Variants of a minibinder against a DUF4160 domain-containing protein

The target is a DUF4160 domain-containing protein from Alphaproteobacteria.

Target sequence: MALFQVAVPQELVGDLEESFYQGPMLNAAGIRRLDEELVDRLNKMSIVIQSDEHPPPHFHVKFSGQNVSFSIADGTRLTGGLERYEHNIRRWWKDHRCTLIRVWNKTRPTDCPVGPVPVPPECPSGD

Starting binder, 64 residues: SNETEEELEKRLFKIKITYYQIKGTYESMIIILDNGGSVNDPEYQELLKELIKLIKKFISLLAQ

Folding the sequences together gives this model.
């Protein structure tokens, strides 16, 4: 199965990594608890946008030996893992949704059969 | 102190992470108040205890 990948801007990766270190969010309001195990390791986060031959495109958050994916279009979780950080990831997606969609649309591999994702009308104007 | 380069990197990392933990804990306390909570709520008091511990840890890490 072919994979088509694009990079996520490093400042966006940094934002989610910092959110994890601030602590897992217990609810959508953003109330957090500490994660003592996480801070005892020098973990690096990486995030990529990818698609297989069949839509939709999704982003992968790789952290602490886990790899989870969510849809860039609607923020729906696609795989298990990092469940304690669900609200962190969903908040981050909401904050960066427009950028993630535009990054995919601008930089998708030229041989990728999966097309652009519609940009939501509430997204700010961007070229 | 006569730290190795590796020991310094670990201490700097702990300082950074402790700062983020302080920020996250404080913001959670503010969220409780913004949503109609009180400083007397058990959840708020629990976060306040954690915040004090984190501030003491932060100061200790800086003093090394």
């Amino acid at each position: 199965m072919a994979l088509f990948q694009v990079a996520v801007p490093q400042e966006l990766v940094g934002d989610l990594e910092e959110s994890f270190y601030q602590g897992p969010m217990l609810n959508a309001a953003g109330i957090r608890r500490l994660d003592e195990e996480l801070v005892d390791r020098l973990n690096k986060m990486s995030i990529v946008i990818q698609s297989d031959e069949h839509p939709p495109p999704h982003f992968h958050v790789k952290f602490s030996g886990q790899n989870v994916s969510f849809s860039i279009a609607d923020g729906t979780r696609l795989t298990g893992g990092l469940e304690r950080y669900e609200h962190n990831i969903r908040r981050w997606w909401k904050d960066h949704r427009c950028t993630l969609i535009r990054v995919w649309n601008k930089t998708r591999p030229t041989d990728c059969p999966v097309g652009p994702v519609p940009v939501p009308p509430e997204c700010p104007s961007g070229d | 102190s006569n730290e190795t380069e590796e020991e310094l990197e670990k201490r700097l990392f702990k300082i950074k992470i402790t700062y983020y933990q302080i920020k996250g804990t404080y913001e959670s306390m503010i969220i409780i108040l913004d949503n109609g909570g009180s400083v007397n709520d058990p959840e708020y008091q629990e976060l306040l205890k954690e915040l004090i511990k984190l501030i003491k840890k932060f100061i200790s890490l800086l003093a090394q």

All structures and effects on binding below are computed estimates, and none has been checked by experiment.

1. The first swap is isoleucine 17 to tyrosine, in the binder's first helix, where Ile17 rests against target Tyr21 and Val39. With the starting design as the baseline, the swap lowers predicted affinity. Tyrosine reaches the same two residues, so the contacts alone do not explain the loss. Its broad ring may fit between them less well than a compact, branched side chain. Ile17 stays.

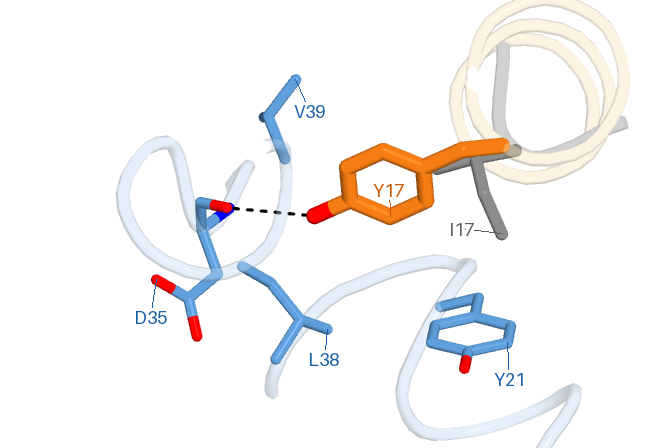
Isoleucine 17 to tyrosine, with the old side chain in gray, the new one in orange, and target Tyr21, Asp35, Leu38 and Val39 in blue. Dashes in these pictures mark polar contacts in a single prediction; the text counts only contacts that most of the models share.

2. Glutamate 9 to lysine reverses a charge in the first helix, at a residue with no lasting target contact. In silico, the variant's affinity is on par with the working design. Lysine also stays clear of the target, which probably makes the charge unimportant. Glu9 is retained.

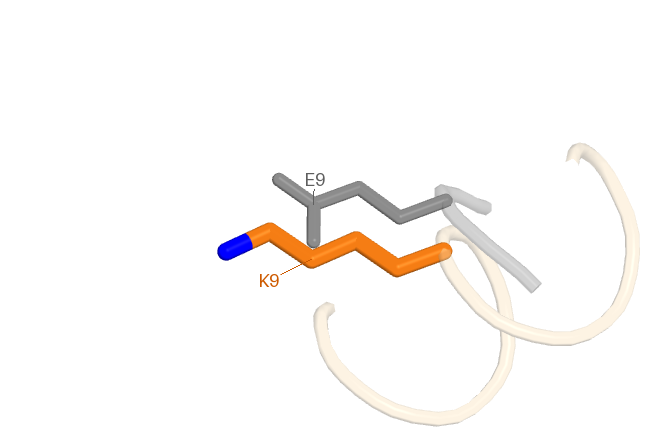
Glutamate 9 to lysine, with no target residue near enough to draw.

3. Glutamine 21 to asparagine shortens a first-helix side chain that lies against target Leu34. The model says this greatly weakens the interface. Asn21 still meets Leu34 and adds a hydrogen bond to the backbone of target Tyr21, but the salt bridge from binder Glu46 to target Arg33 disappears. The shorter amide may pull the binder into a less favorable position. Gln21 stays.

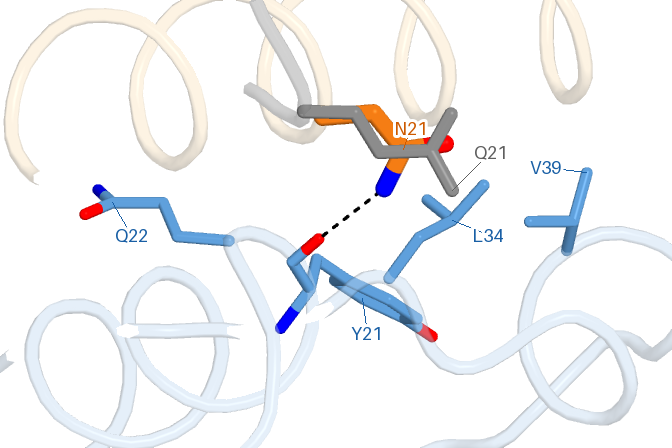
Glutamine 21 to asparagine, shown with target Tyr21, Gln22, Leu34 and Val39.

4. Glutamine 21 to glutamate keeps the length of the side chain that meets target Leu34 but makes it acidic. The complex is predicted to bind far less tightly than the working design. No reliable bound arrangement emerges, so the new contacts are unknown. One possibility is that a carboxylate is costly to strip of water beside a leucine. The swap is dropped.

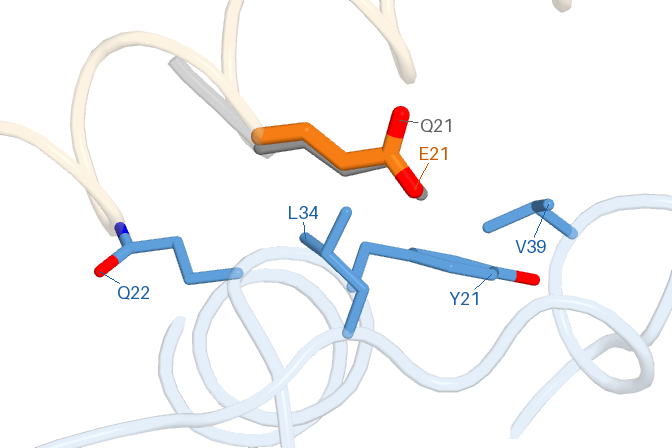
Glutamine 21 to glutamate, with the variant overlaid on the earlier design's pose and target Tyr21, Gln22, Leu34 and Val39 drawn.

5. Isoleucine 31 to methionine changes a first-helix residue that covers Ala29, Gly30 and Ile31 in a target loop. The modeled complex is likely much looser than with the working design. Methionine touches only target Ile31, and the bridge from binder Glu46 to target Arg33 is lost. Giving up the hold on Ala29 and Gly30 may unsettle this loop. The binder keeps its isoleucine.

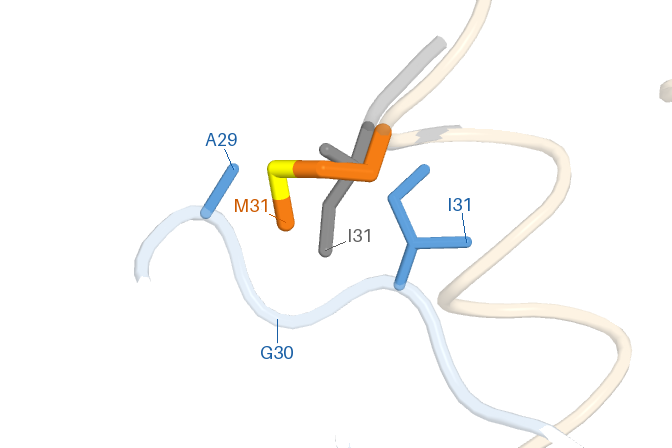
Isoleucine 31 to methionine, beside target Ala29, Gly30 and Ile31.

6. Next is tyrosine 20 to leucine, in the first helix. Tyr20 lies across Glu18, Tyr21 and Gln22 of a target helix and hydrogen-bonds to Glu18. Against the working design, the swap raises predicted affinity. Leucine touches all three without the hydrogen bond. That exposed bond may be worth little, since water competes for it, while a smaller nonpolar side chain may sit more comfortably. Leu20 enters the working design.

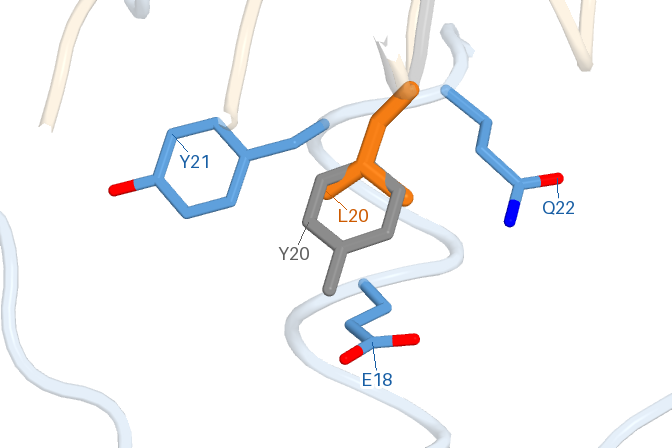
Tyrosine 20 to leucine, with target Glu18, Tyr21 and Gln22.

7. Glutamate 43 to aspartate shortens a residue of the binder's second helix that leans on target Ile31. The variant's computed affinity is about level with the working design. Asp43 trades that contact for a salt bridge to target Arg33, and the two interactions may be of similar value. Glu43 remains.

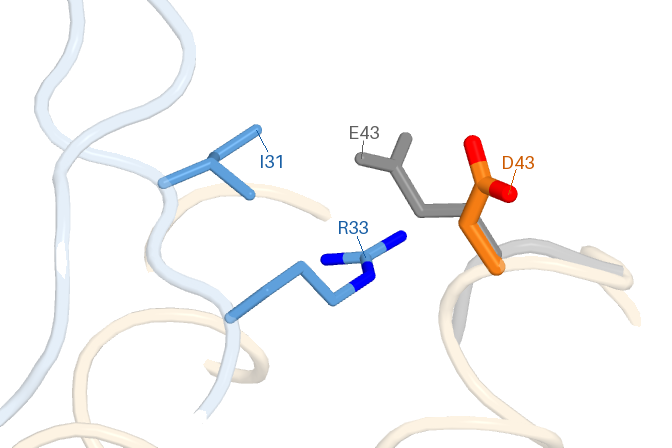
Glutamate 43 to aspartate, with target Ile31 and Arg33.

8. Lysine 14 to asparagine removes a positive charge from the first helix, where Lys14 only grazes target Val39. The model says the interface is about as strong as before. Asparagine makes no persistent contact, suggesting that the light touch on Val39 adds little. Lys14 is kept.

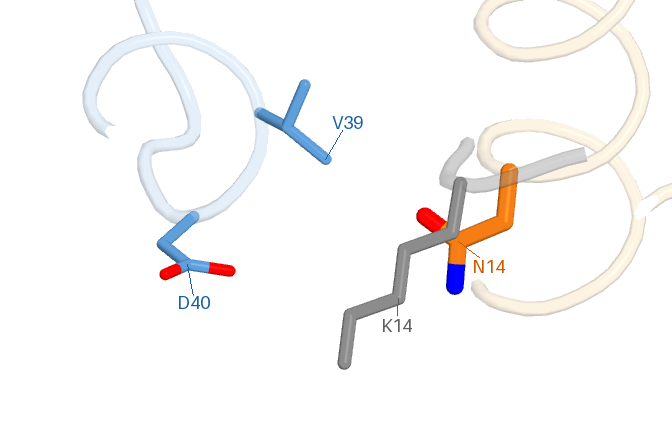
Lysine 14 to asparagine, near target Val39 and Asp40.

9. Lysine 14 to arginine preserves the charge at the same marginal contact with target Val39. The complex is expected to bind about as tightly as the working design. Arginine finds no stable partner, even with target Asp40 nearby, so this position seems to lie at the edge of the interface. The working design is unchanged.

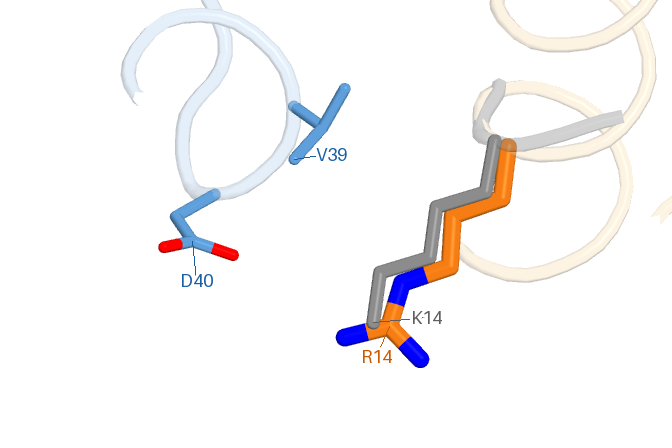
Lysine 14 to arginine, near target Val39 and Asp40.

10. Leucine 54 to valine trims a second-helix side chain that presses on target Leu34. The modeled complex is likely tighter than with the working design. Valine itself has no consistent target contact, but its neighbors gain several. Binder Gln21 hydrogen-bonds to the backbone of target Asp35, while binder Glu50 forms a salt bridge with target Arg33 and a hydrogen bond to the backbone of Leu34. Removing bulk plausibly lets this target loop settle against those polar groups. Val54 is carried forward with Leu20.

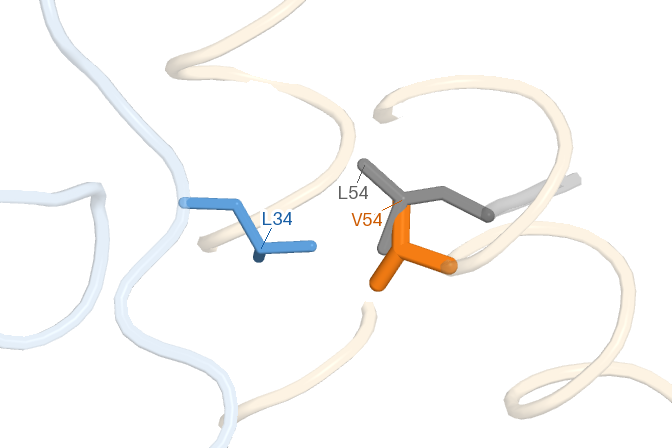
Leucine 54 to valine, with target Leu34.

11. Isoleucine 32 to valine takes one carbon from a first-helix residue that sits against target Ile31. With the working design as the baseline, predicted affinity holds steady. Valine only brushes target Ile31, and binder Leu20 loses touch with target Glu18. Neither contact appears decisive. Ile32 stays.

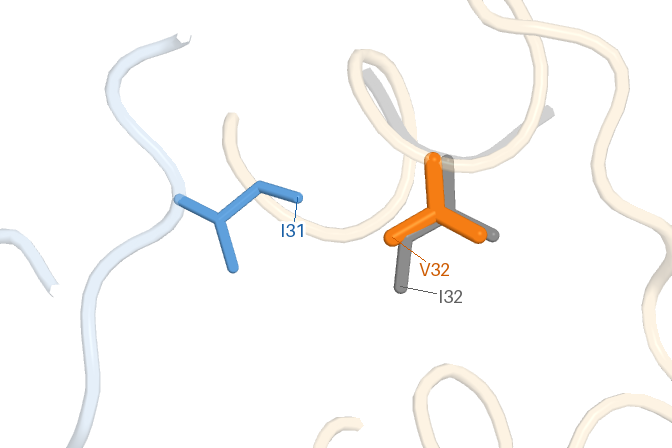
Isoleucine 32 to valine, with target Ile31.

12. Glutamine 21 to isoleucine replaces the amide that now both touches target Leu34 and bonds to the backbone of Asp35. In silico, affinity declines relative to the working design. Isoleucine contacts target Leu34 and Val39, and binder Lys57 gains a salt bridge to target Asp40, but the backbone hydrogen bond is gone. Together with the asparagine and glutamate variants, this suggests a need for a neutral hydrogen-bonding group with glutamine's reach. Gln21 is retained.

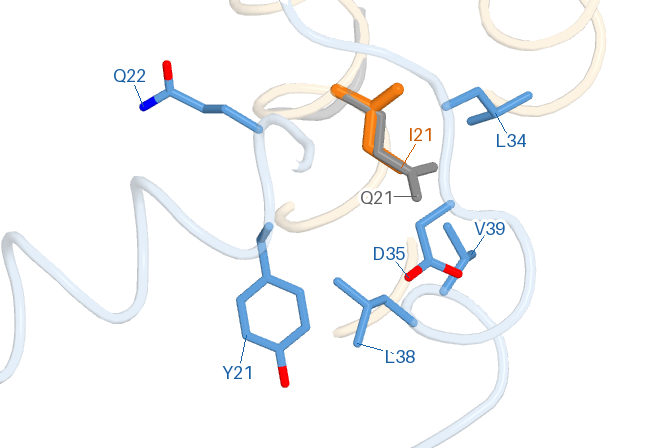
Glutamine 21 to isoleucine, among target Tyr21, Gln22, Leu34, Asp35, Leu38 and Val39.

13. Isoleucine 17 to serine puts a small polar residue at the contact with target Tyr21 and Val39. The model says this weakens the interface. Serine still touches both, and binder Phe13 picks up target Arg41. Serine offers much less nonpolar surface, however, and probably underfills a space that tyrosine may crowd. The swap is set aside.

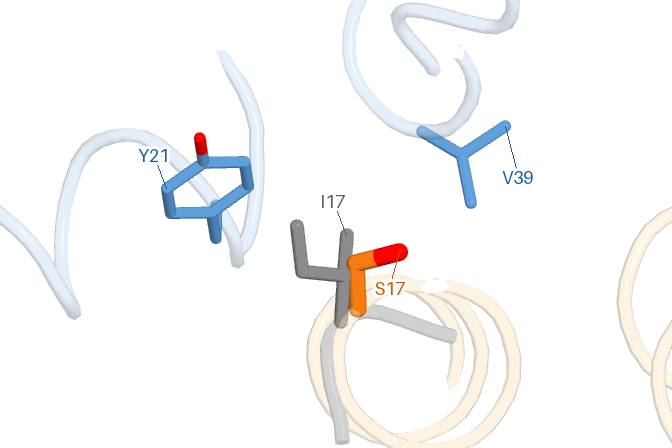
Isoleucine 17 to serine, with target Tyr21 and Val39.

14. Glutamate 27 to isoleucine changes a first-helix residue in faint contact with target Gln22. The complex is predicted to bind less tightly than the working design. Isoleucine makes no regular contact with the target. So small a change in contacts does not readily explain the result, though leaving a nonpolar side chain exposed could contribute. Glu27 stays.

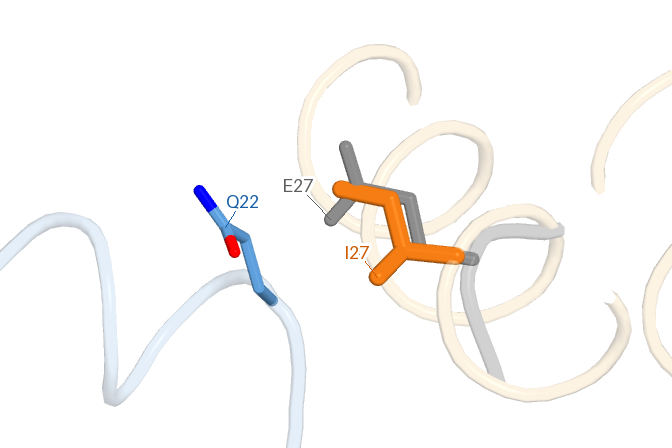
Glutamate 27 to isoleucine, near target Gln22.

15. Isoleucine 31 to lysine adds a charge where the binder now touches target Gly30 and Ile31. The modeled complex is likely no tighter or looser than with the working design. Lysine keeps the contact with target Ile31 and hydrogen-bonds to the backbones of Ala29 and Gly30, but approaches the like-charged target Arg91. Elsewhere, binder Thr18 gains target Val39 and binder Leu20 loses target Glu18. These changes may cancel. Unlike methionine, tested on an earlier design, lysine still engages Ala29 and Gly30, which could be why it is tolerated. The isoleucine remains.

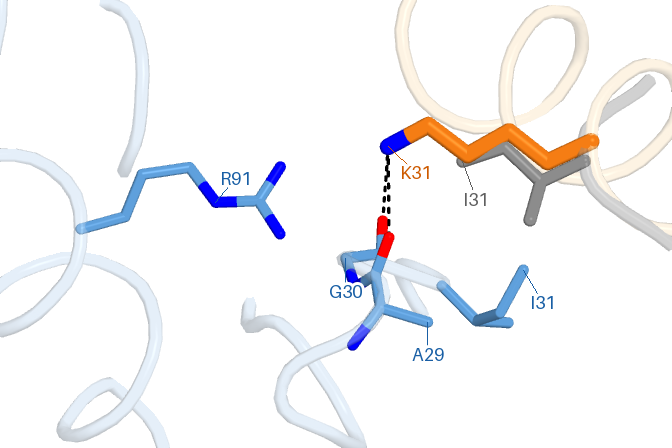
Isoleucine 31 to lysine, with target Ala29, Gly30, Ile31 and Arg91.

16. Serine 28 to asparagine enlarges a first-helix residue that nestles against target Ile31 and hydrogen-bonds to the backbone of Arg32. Against the working design, the swap sharply lowers predicted affinity. Asparagine keeps both interactions and also presses on Arg32, but binder Glu50 loses its salt bridge to target Arg33 and both its hydrogen bond and its packing with Leu34. The extra bulk probably props the loop away from the second helix. Ser28 is kept.

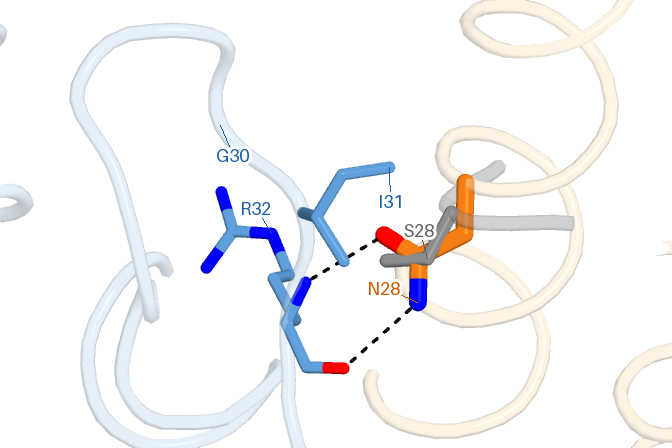
Serine 28 to asparagine, with target Gly30, Ile31 and Arg32.

17. Isoleucine 17 to glutamate brings an acid to the contact with target Tyr21 and Val39. The variant's computed affinity falls far below that of the working design. Glutamate touches only Tyr21, and binder Lys53 no longer lies against target Glu36. An unpaired charge on this nonpolar patch is probably more disruptive than the size mismatch of tyrosine or serine. Ile17 stays.

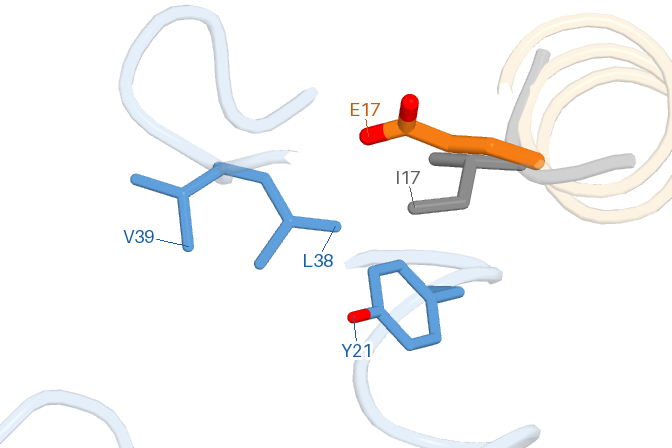
Isoleucine 17 to glutamate, with target Tyr21, Leu38 and Val39.

18. Glutamate 43 to arginine reverses the charge of a second-helix residue that now skims target Leu26 and Ile31. The model says the interface weakens. Arginine just reaches target Ile31, and binder Phe13 loses its contact with target Tyr21. Since aspartate here is tolerated and pairs with target Arg33, a positive charge may be unwelcome so near that arginine. Glu43 is retained.

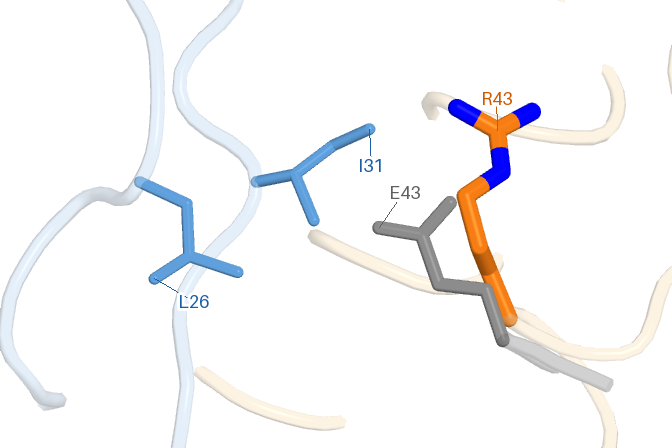
Glutamate 43 to arginine, with target Leu26 and Ile31.

19. Lysine 53 to glutamine neutralizes a second-helix residue that runs alongside target Glu36 and forms a salt bridge with it. The complex is expected to bind less tightly than the working design. Glutamine makes only a hydrogen bond to Glu36, while binder Glu50 gains packing against target Arg33. Those contacts apparently do not replace the charge pair and the long lysine side chain. Lys53 stays.

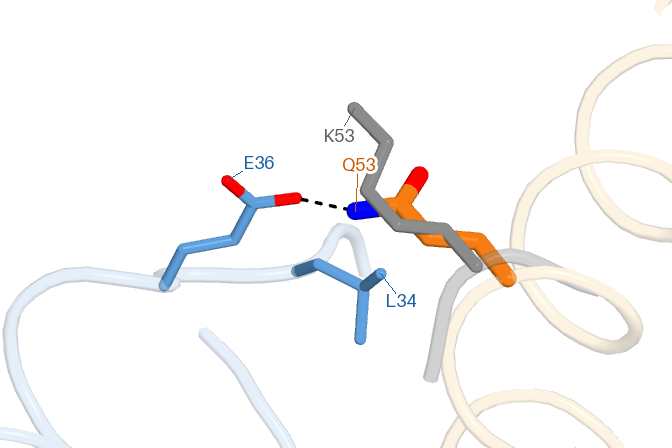
Lysine 53 to glutamine, with target Leu34 and Glu36.

The best design overall is the one from variant 10, carrying tyrosine 20 to leucine and leucine 54 to valine. It is predicted to bind far better than the starting design, and its interface is modeled with confidence.

Final binder: SNETEEELEKRLFKIKITYLQIKGTYESMIIILDNGGSVNDPEYQELLKELIKVIKKFISLLAQ

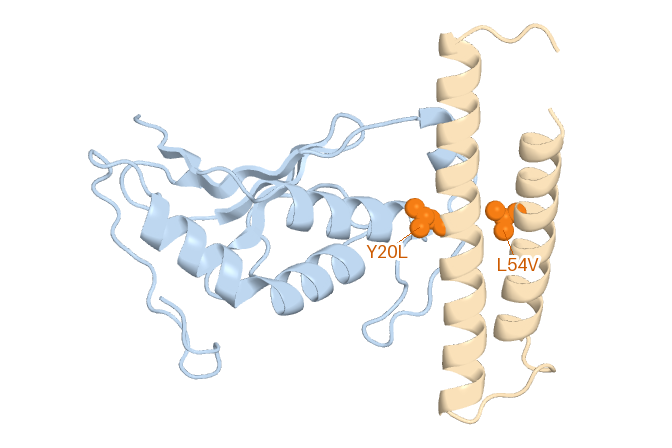
The whole final complex, with the target in pale blue, the binder in pale orange, and the side chains that differ from the start as orange spheres.

The predictions favor a binder that covers the target's patch around Tyr21 and Val39 with well-fitted nonpolar side chains. Isoleucine suits binder position 17 better than an aromatic, small polar or acidic residue, and leucine suits position 20 better than tyrosine. Binder Phe13 extends this cover to target Leu42, though it is never varied.

Along the target loop from Ala29 to Glu36, the predictions favor close approach and backbone hydrogen bonds. That means a neutral glutamine at binder position 21, a small serine at 28, and valine at 54, apparently leaving room for binder Glu50 to engage target Arg33 and Leu34. Binder position 31 seems to need a hold on the loop around Gly30, which isoleucine or lysine provides, and position 53 favors a lysine to pair with target Glu36. Binder positions 9, 14 and 32 tolerate the swaps tried.

The models disfavor an acid at binder position 17 or 21, asparagine or isoleucine at 21, added bulk at 28, methionine at 31, isoleucine at 27 and arginine at 43. A new local contact is no guarantee of a predicted gain, especially when the binder's salt bridge to target Arg33 is lost in exchange.